The target is an Fe2+/Zn2+ uptake regulation protein from Eubacteriales: MNYSKQRETIYKILSGTKSHPTAEWIYEETKKVLPSVSLGTVYRNLGMLETAGLVKKVSTTLDTEHYDADVSPHAHFVCLKCGRIFDIFCDFDEVNKAATLKGFRTLSAELTATGCCPDCAHQIDTSDGLSSENI

The starting nanobody, numbered sequentially along its chain: QVQLVESGGGLVQAGGSLRLSCAASGFTGLIVYMAWYRQAPGKEREWVAAINTFNGVPRYADSVKGRFTISRDNAKNTVYLQMNSLKPEDTAVYYCNVRTLSDDSGRPEYWGQGTQVTVSA

Predicted complex (target, then binder):
Amino acid sequence: MNYSKQRETIYKILSGTKSHPTAEWIYEETKKVLPSVSLGTVYRNLGMLETAGLVKKVSTTLDTEHYDADVSPHAHFVCLKCGRIFDIFCDFDEVNKAATLKGFRTLSAELTATGCCPDCAHQIDTSDGLSSENI
Amino acid sequence: QVQLVESGGGLVQAGGSLRLSCAASGFTGLIVYMAWYRQAPGKEREWVAAINTFNGVPRYADSVKGRFTISRDNAKNTVYLQMNSLKPEDTAVYYCNVRTLSDDSGRPEYWGQGTQVTVSA
């Protein structure tokens, strides 16, 4: 059996979170289980998992790459204030219908929205300085 | 030799049920992702449901949520699609999709030959 313990461990760690982590976060978690693993090995295995269709990079405007083991069709929301990435579960059938009406054959579709998450929107409202009390 | 064999398709009246199965055999890599896709005549293949075998979490397309259930029998290396409350728009060829963890030399993704599901009004 052609099997990589390192690749299985990395995939298991990534499958266990919804935070859309960076490779560095995955590396730190993987070191807890496989102390001799290198960051370079983590990047190589993430690349292989991406090629296998088991992992994807989240399309973002952030400086660092973020990863997702949920390869089912869904969208993401990127908070430009805190950098967190959230899942948005929506139906992509309308994209395929529109493309088909124009004669295109859709192989994949991605949607990433950007803006402000609820926590950051609340913090902005509070930090505008007009509240009579901090509650 | 790697094989994915779908079965359980057929003709059924609207409101009826079918259970598809996909038996996986001959794999050298660890199966970690099992999914169903479908393709209606004149349309692109679309994702229907998937299950990650490490966390067991199923995912469904909105068009089938509440009507279809994906499940897996680990002992038989088989994935199932229970399809209830079938509608004519569910008519398609249904394909099994399997993805594996493999080393640098292995093939990561496999497709079955498909099984026809026809739902009459």

The structures and the direction of each binding change were predicted by computation, and none was confirmed by measurement.

## Variant 1: R59Q

So here's the deal with R59Q: it was predicted to bind about as well as the start. In CDR2, Arg59 had formed a salt bridge with target Asp70 and rested against Ser72 and Phe89. Glutamine still touched Asp70 and Ser72, suggesting the charge was dispensable. The start remained the running best.

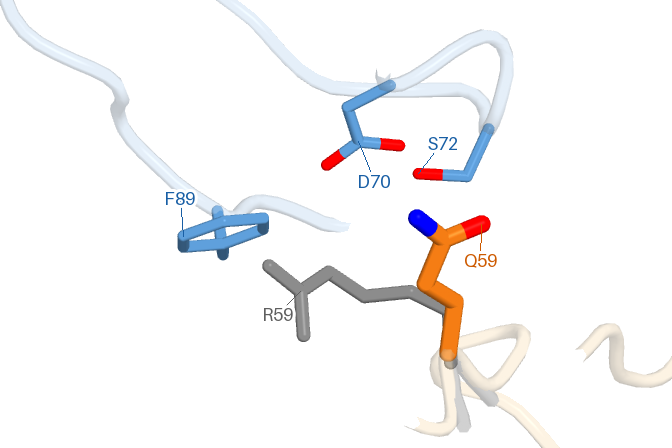
R59Q near target Asp70, Ser72 and Phe89, with the old side chain gray, the new one orange and the target's residues blue. Dashes in these pictures mark polar contacts in a single prediction; the discussion ignores those that don't recur across predictions.

## Variant 2: Y33L and R59Q

Basically, Y33L with R59Q pushed predicted binding downward, leaving no reliable pose. Since R59Q alone had been neutral, suspicion fell on CDR1, where leucine may not have replaced the broad contact of Tyr33 with target Leu54 and Val71.

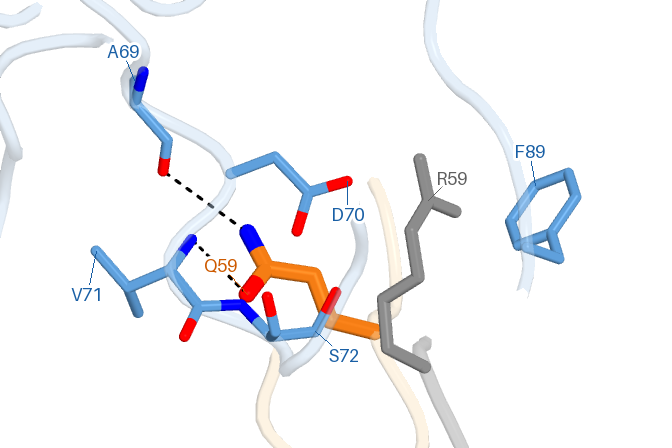
R59Q beside target Asp70, Ser72 and Phe89.

## Variant 3: V32F

The V32F replacement reduced predicted affinity. Val32 in CDR1 had nestled against target Tyr11 and Leu54, where a phenyl ring was probably too bulky, though the model could not place this variant with confidence.

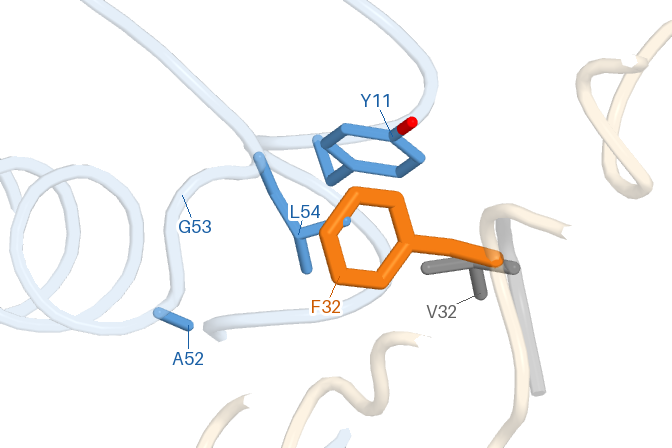
V32F overlaid on the earlier pose, near target Tyr11 and Leu54.

## Variant 4: N55Y and R99F

Here's the deal with N55Y plus R99F: the variant was expected to bind worse. Asn55 in CDR2 and Arg99 in CDR3 had hydrogen-bonded to the backbone of target Ser15 and Gly53, respectively. Aromatic rings may have disrupted either bond, but no dependable pose emerged to check.

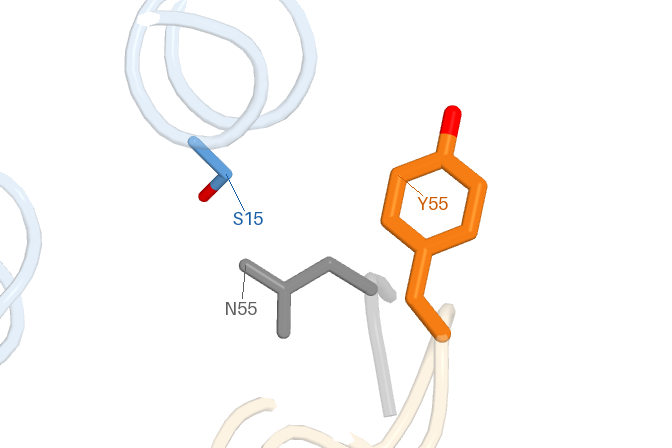
N55Y overlaid on the earlier pose, beside target Ser15.

## Variant 5: L30P

L30P pushed modelled binding upward. Leu30 in CDR1 had touched target Glu8, whereas proline lay against Tyr3. Proline stacks well on aromatic rings and restricts the backbone, and either effect may have helped. This became the running best.

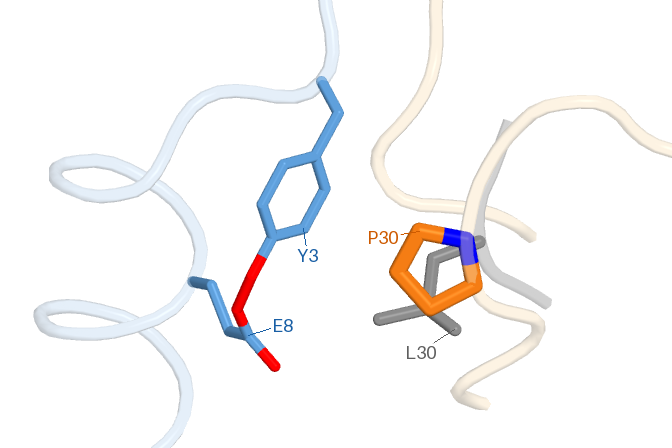
L30P with target Tyr3 and Glu8.

## Variant 6: Y33I and N52Q

Y33I and N52Q together reduced predicted affinity. Isoleucine only grazed target Leu54 and Val71, which tyrosine had covered. In CDR2, the longer glutamine gave up Asn52's hydrogen bonds to target Tyr11 and Ser15 for one to the Ala69 backbone. Either change could have been responsible.

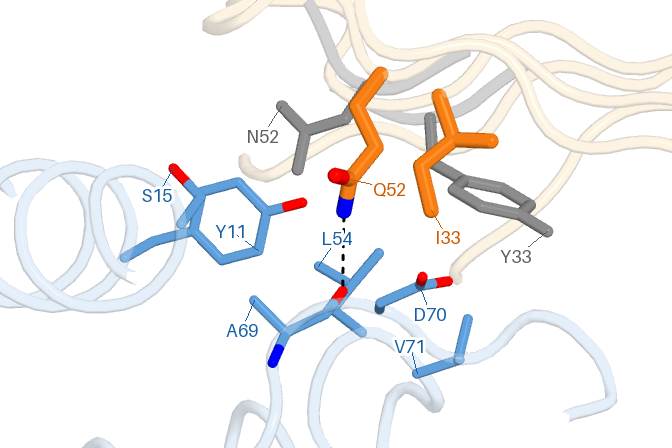
Y33I and N52Q among target Tyr11, Ser15, Leu54, Ala69 and Val71.

## Variant 7: F54A and L101Y

The deal with F54A plus L101Y was much weaker predicted binding, with no trustworthy pose. Phe54 in CDR2 had lain across target Glu8, Tyr11 and Lys12, and Leu101 in CDR3 against Glu8 and Tyr11. Removing one ring and adding another plausibly spoiled the fit along this helix.

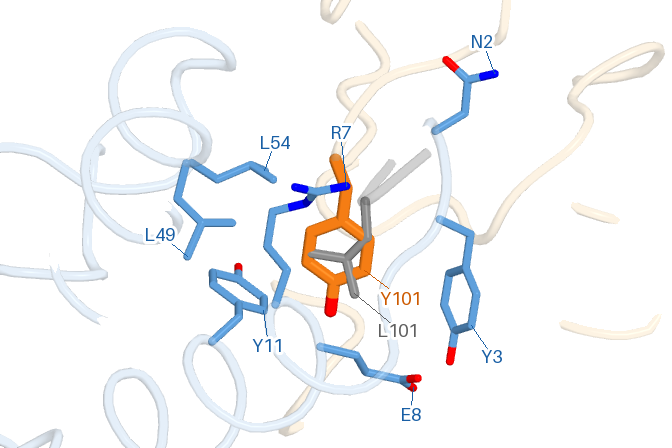
L101Y near target Arg7, Glu8 and Tyr11.

## Variant 8: N55F and S102R

Basically, N55F with S102R sent computed binding sharply downward, and the pose became uncertain. Phenylalanine could not reproduce Asn55's side-chain hydrogen bonding to target Ser15. Ser102 in CDR3 had no stable contact, but arginine there may have been repelled by target Arg7.

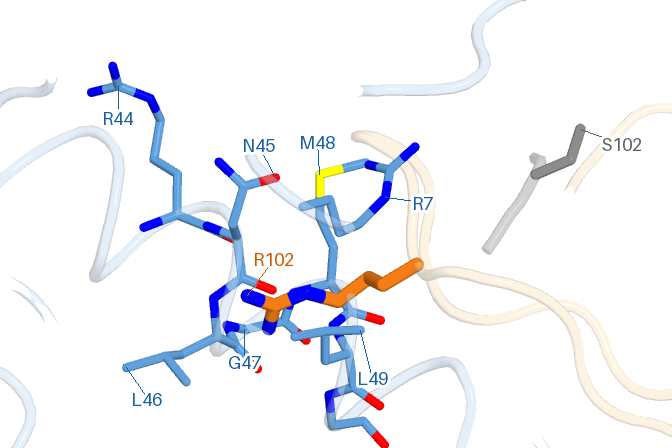
S102R overlaid on the earlier pose, near target Arg7, Arg44 and Met48.

## Variant 9: N52G

The N52G replacement greatly reduced predicted affinity and left no convincing pose. Glycine removed the amide that had bonded to target Tyr11 and Ser15, and it may also have left a gap or loosened CDR2.

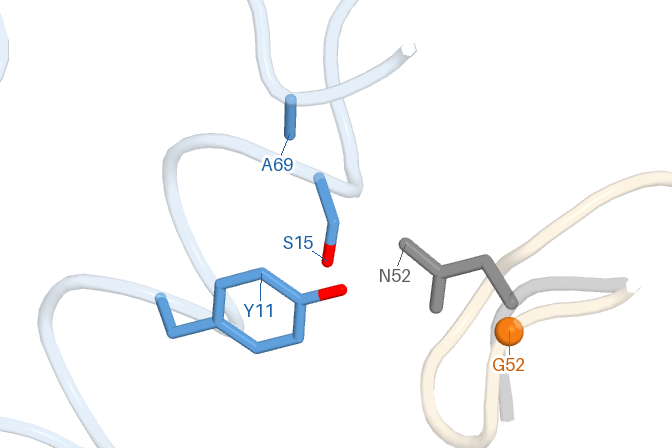
N52G with target Tyr11, Ser15 and Ala69.

## Variant 10: Y33R

Here's the deal with Y33R: it was predicted to bind far worse. The model found no settled pose, but a flexible, charged side chain was presumably a poor substitute for a ring against hydrophobic target Leu54 and Val71.

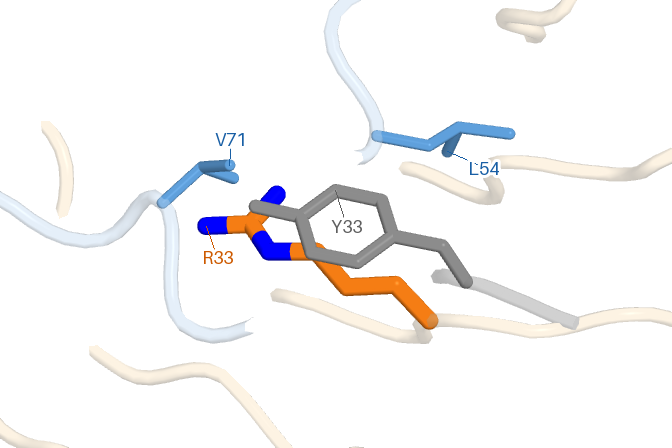
Y33R with target Leu54 and Val71.

## Variant 11: R99D and P108L

R99D with P108L drove modelled binding steeply downward, without a reliable pose. Arg99 had lain along target Gly53 and Leu54 and bonded to the Gly53 backbone, which short, acidic aspartate could hardly mimic. Leucine may also have crowded target Ala52, which Pro108 in CDR3 had touched.

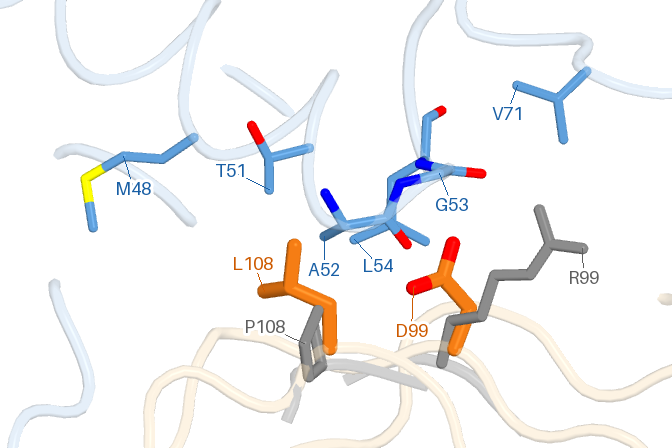
R99D and P108L overlaid on the earlier pose, near target Ala52, Gly53 and Leu54.

## Variant 12: N52H and S102A

N52H and S102A together enhanced predicted affinity. Histidine lost the hydrogen bonds to target Tyr11 and Ser15 and only brushed Tyr11 and Ala69, so its contacts did not explain the gain. Ala102 picked up target Tyr3, and Leu101 gained target Leu54 while Tyr33 lost it. Both replacements entered the running best, with neither tested alone.

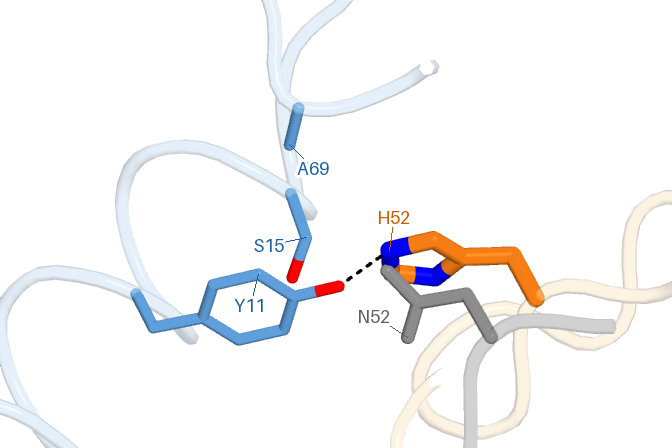
N52H with target Tyr11, Ser15 and Ala69.

## Variant 13: Y33F and A102Q

The deal with Y33F plus A102Q was far poorer predicted binding and no clear pose. Phenylalanine kept the ring that had met target Val71 but lacked the hydroxyl, while glutamine put a larger polar group where Ala102 had touched target Tyr3. The two effects could not be separated.

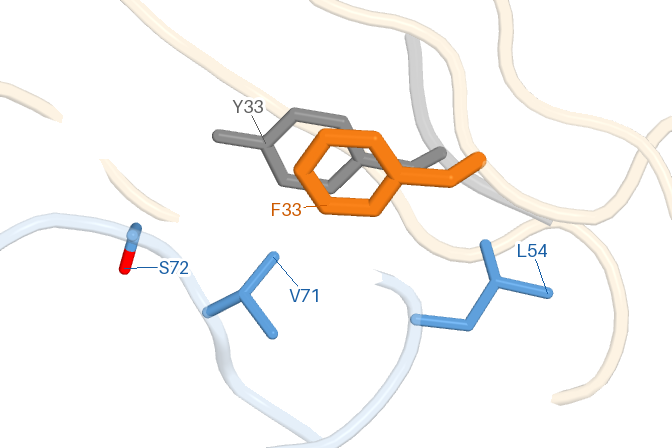
Y33F near target Leu54, Val71 and Ser72.

## Variant 14: P108A and E109N

Basically, P108A with E109N pushed predicted binding upward. Both new CDR3 residues only skimmed target Ala52, which proline had contacted more fully. The benefit may have been indirect: framework Glu44 gained a salt bridge with target Arg105 and His52 reached target Ser72, though Val32 and Leu101 lost target Leu54. The pair was carried forward.

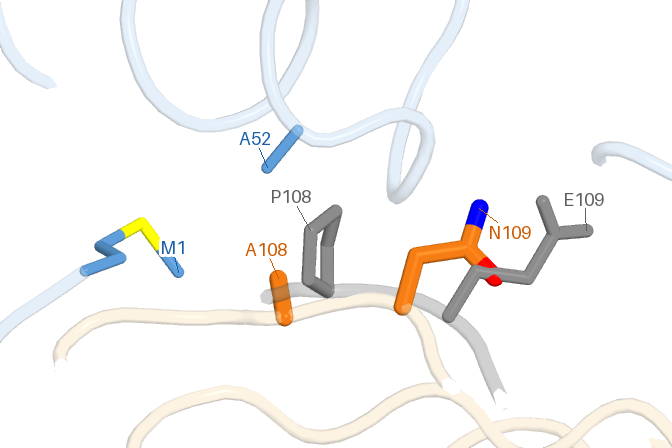
P108A and E109N with target Met1 and Ala52.

## Variant 15: R59I and A108V

R59I and A108V together greatly reduced predicted affinity, leaving the pose unresolved. Arg59 had been salt-bridged to target Asp70 and hydrogen-bonded to Ser72 and the Pro73 backbone. Unlike the glutamine tolerated earlier, isoleucine offered this patch nothing polar. Valine's extra bulk near target Ala52 may also have mattered.

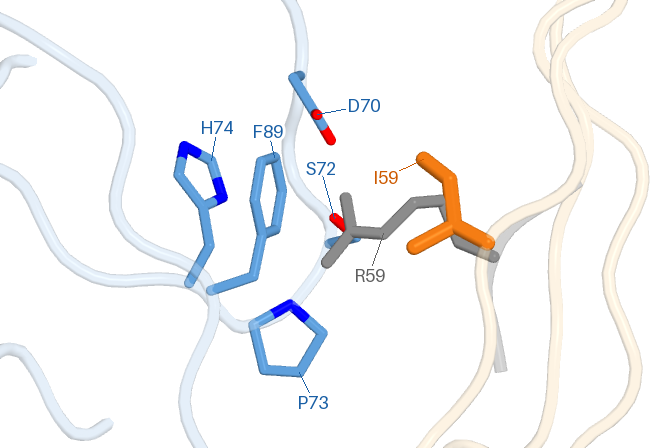
R59I with target Asp70, Ser72, Pro73 and Phe89.

## Variant 16: S105P

Here's the deal with S105P: it was expected to bind worse. Ser105 in CDR3 had no lasting contact, while proline met target Met48, Thr51 and Ala52. Contacts elsewhere were reshuffled, with Phe54 gaining target Lys12 but losing Ser15 and Ala69. Proline may have strained the loop, but the contacts gave no clear explanation.

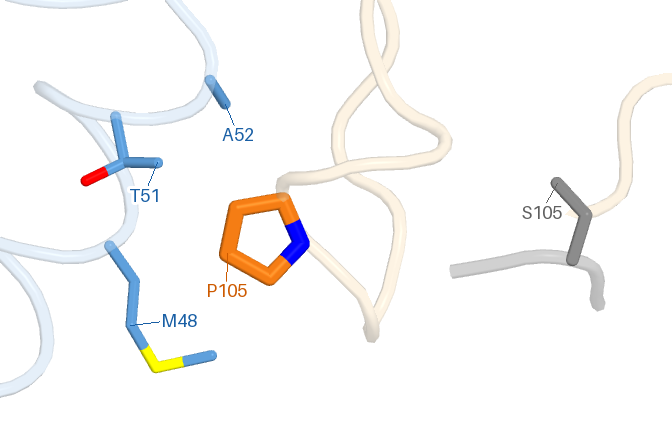
S105P near target Met48, Thr51 and Ala52, with the old binder overlaid on the new pose.

## Variant 17: V32G and H52N

V32G with H52N moved modelled binding upward. Where valine had leaned on target Tyr11, Gly32 hydrogen-bonded to it through its backbone. Asn52 traded histidine's contacts with target Asp70, Val71 and Ser72 for its original bonds to Tyr11 and Ser15. Tyr33 also bonded to target Ser72, and Asn55 regained the Ser15 backbone. Less bulk may have let this polar network settle, and the pair joined the running best.

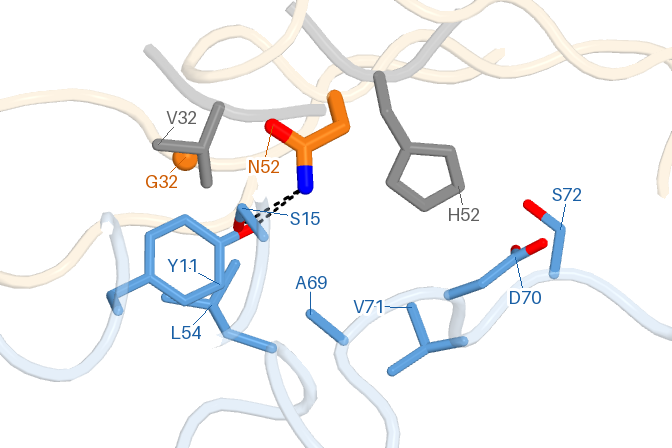
V32G and H52N among target Tyr11, Ser15, Asp70, Val71 and Ser72.

## Variant 18: N52T and D104E

N52T and D104E together greatly reduced predicted affinity. The shorter threonine lost both of Asn52's hydrogen bonds and hardly reached target Tyr11. In CDR3, where Asp104 had no steady partner, glutamate formed a salt bridge with target Arg44 and touched Met48. However, the binder shifted, losing the bonds from Tyr33 to target Ser72 and Arg59 to target Pro73. The new bridge apparently could not compensate.

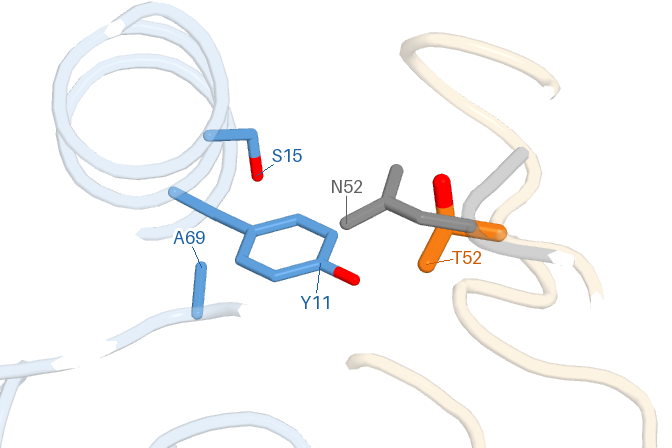
N52T with target Tyr11, Ser15 and Ala69.

## What the predictions favor

Variant 17 was the overall best, with a confidently modelled interface and far better predicted binding than the start. It carried L30P, V32G, S102A, P108A and E109N: QVQLVESGGGLVQAGGSLRLSCAASGFTGPIGYMAWYRQAPGKEREWVAAINTFNGVPRYADSVKGRFTISRDNAKNTVYLQMNSLKPEDTAVYYCNVRTLADDSGRANYWGQGTQVTVSA

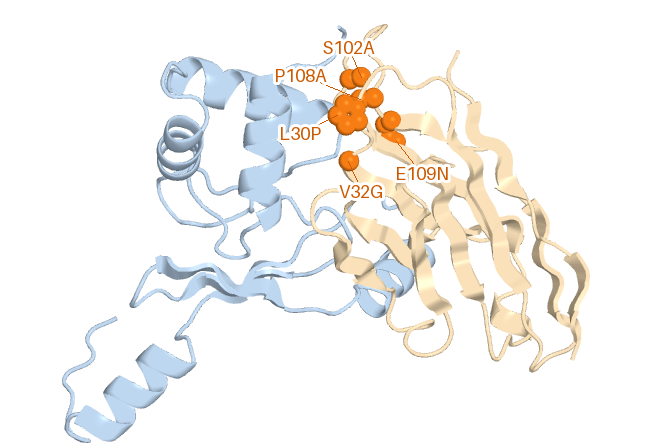
The final complex, with the target pale blue, the binder pale orange and side chains differing from the start as orange spheres.

Around target Tyr11 and Ser15, the predictions favored hydrogen bonds from binder Asn52, Asn55 and the Gly32 backbone, flanked by hydrophobic Phe54 and Leu101. Histidine also appeared at position 52 in an improved variant. Proline at binder position 30 suited target Tyr3, and it was the only gain traced to a single replacement.

At target Val71 and Ser72, the predictions favored binder Tyr33, with its ring and hydroxyl, and framework Trp47 rested on Ser72 and Pro73. Target Asp70 accepted a long polar side chain, arginine or glutamine, at binder position 59. Binder Arg99 held target Gly53 and Leu54, and Glu44 paired with target Arg105.

The changes to avoid were bulk at binder position 32, glycine at 52, arginine at 33 and proline at 105. Other replacements of Tyr33, aromatics at 55, loss of Arg99 and large side chains at 102 or 108 also looked unfavorable, though these were only tested in pairs.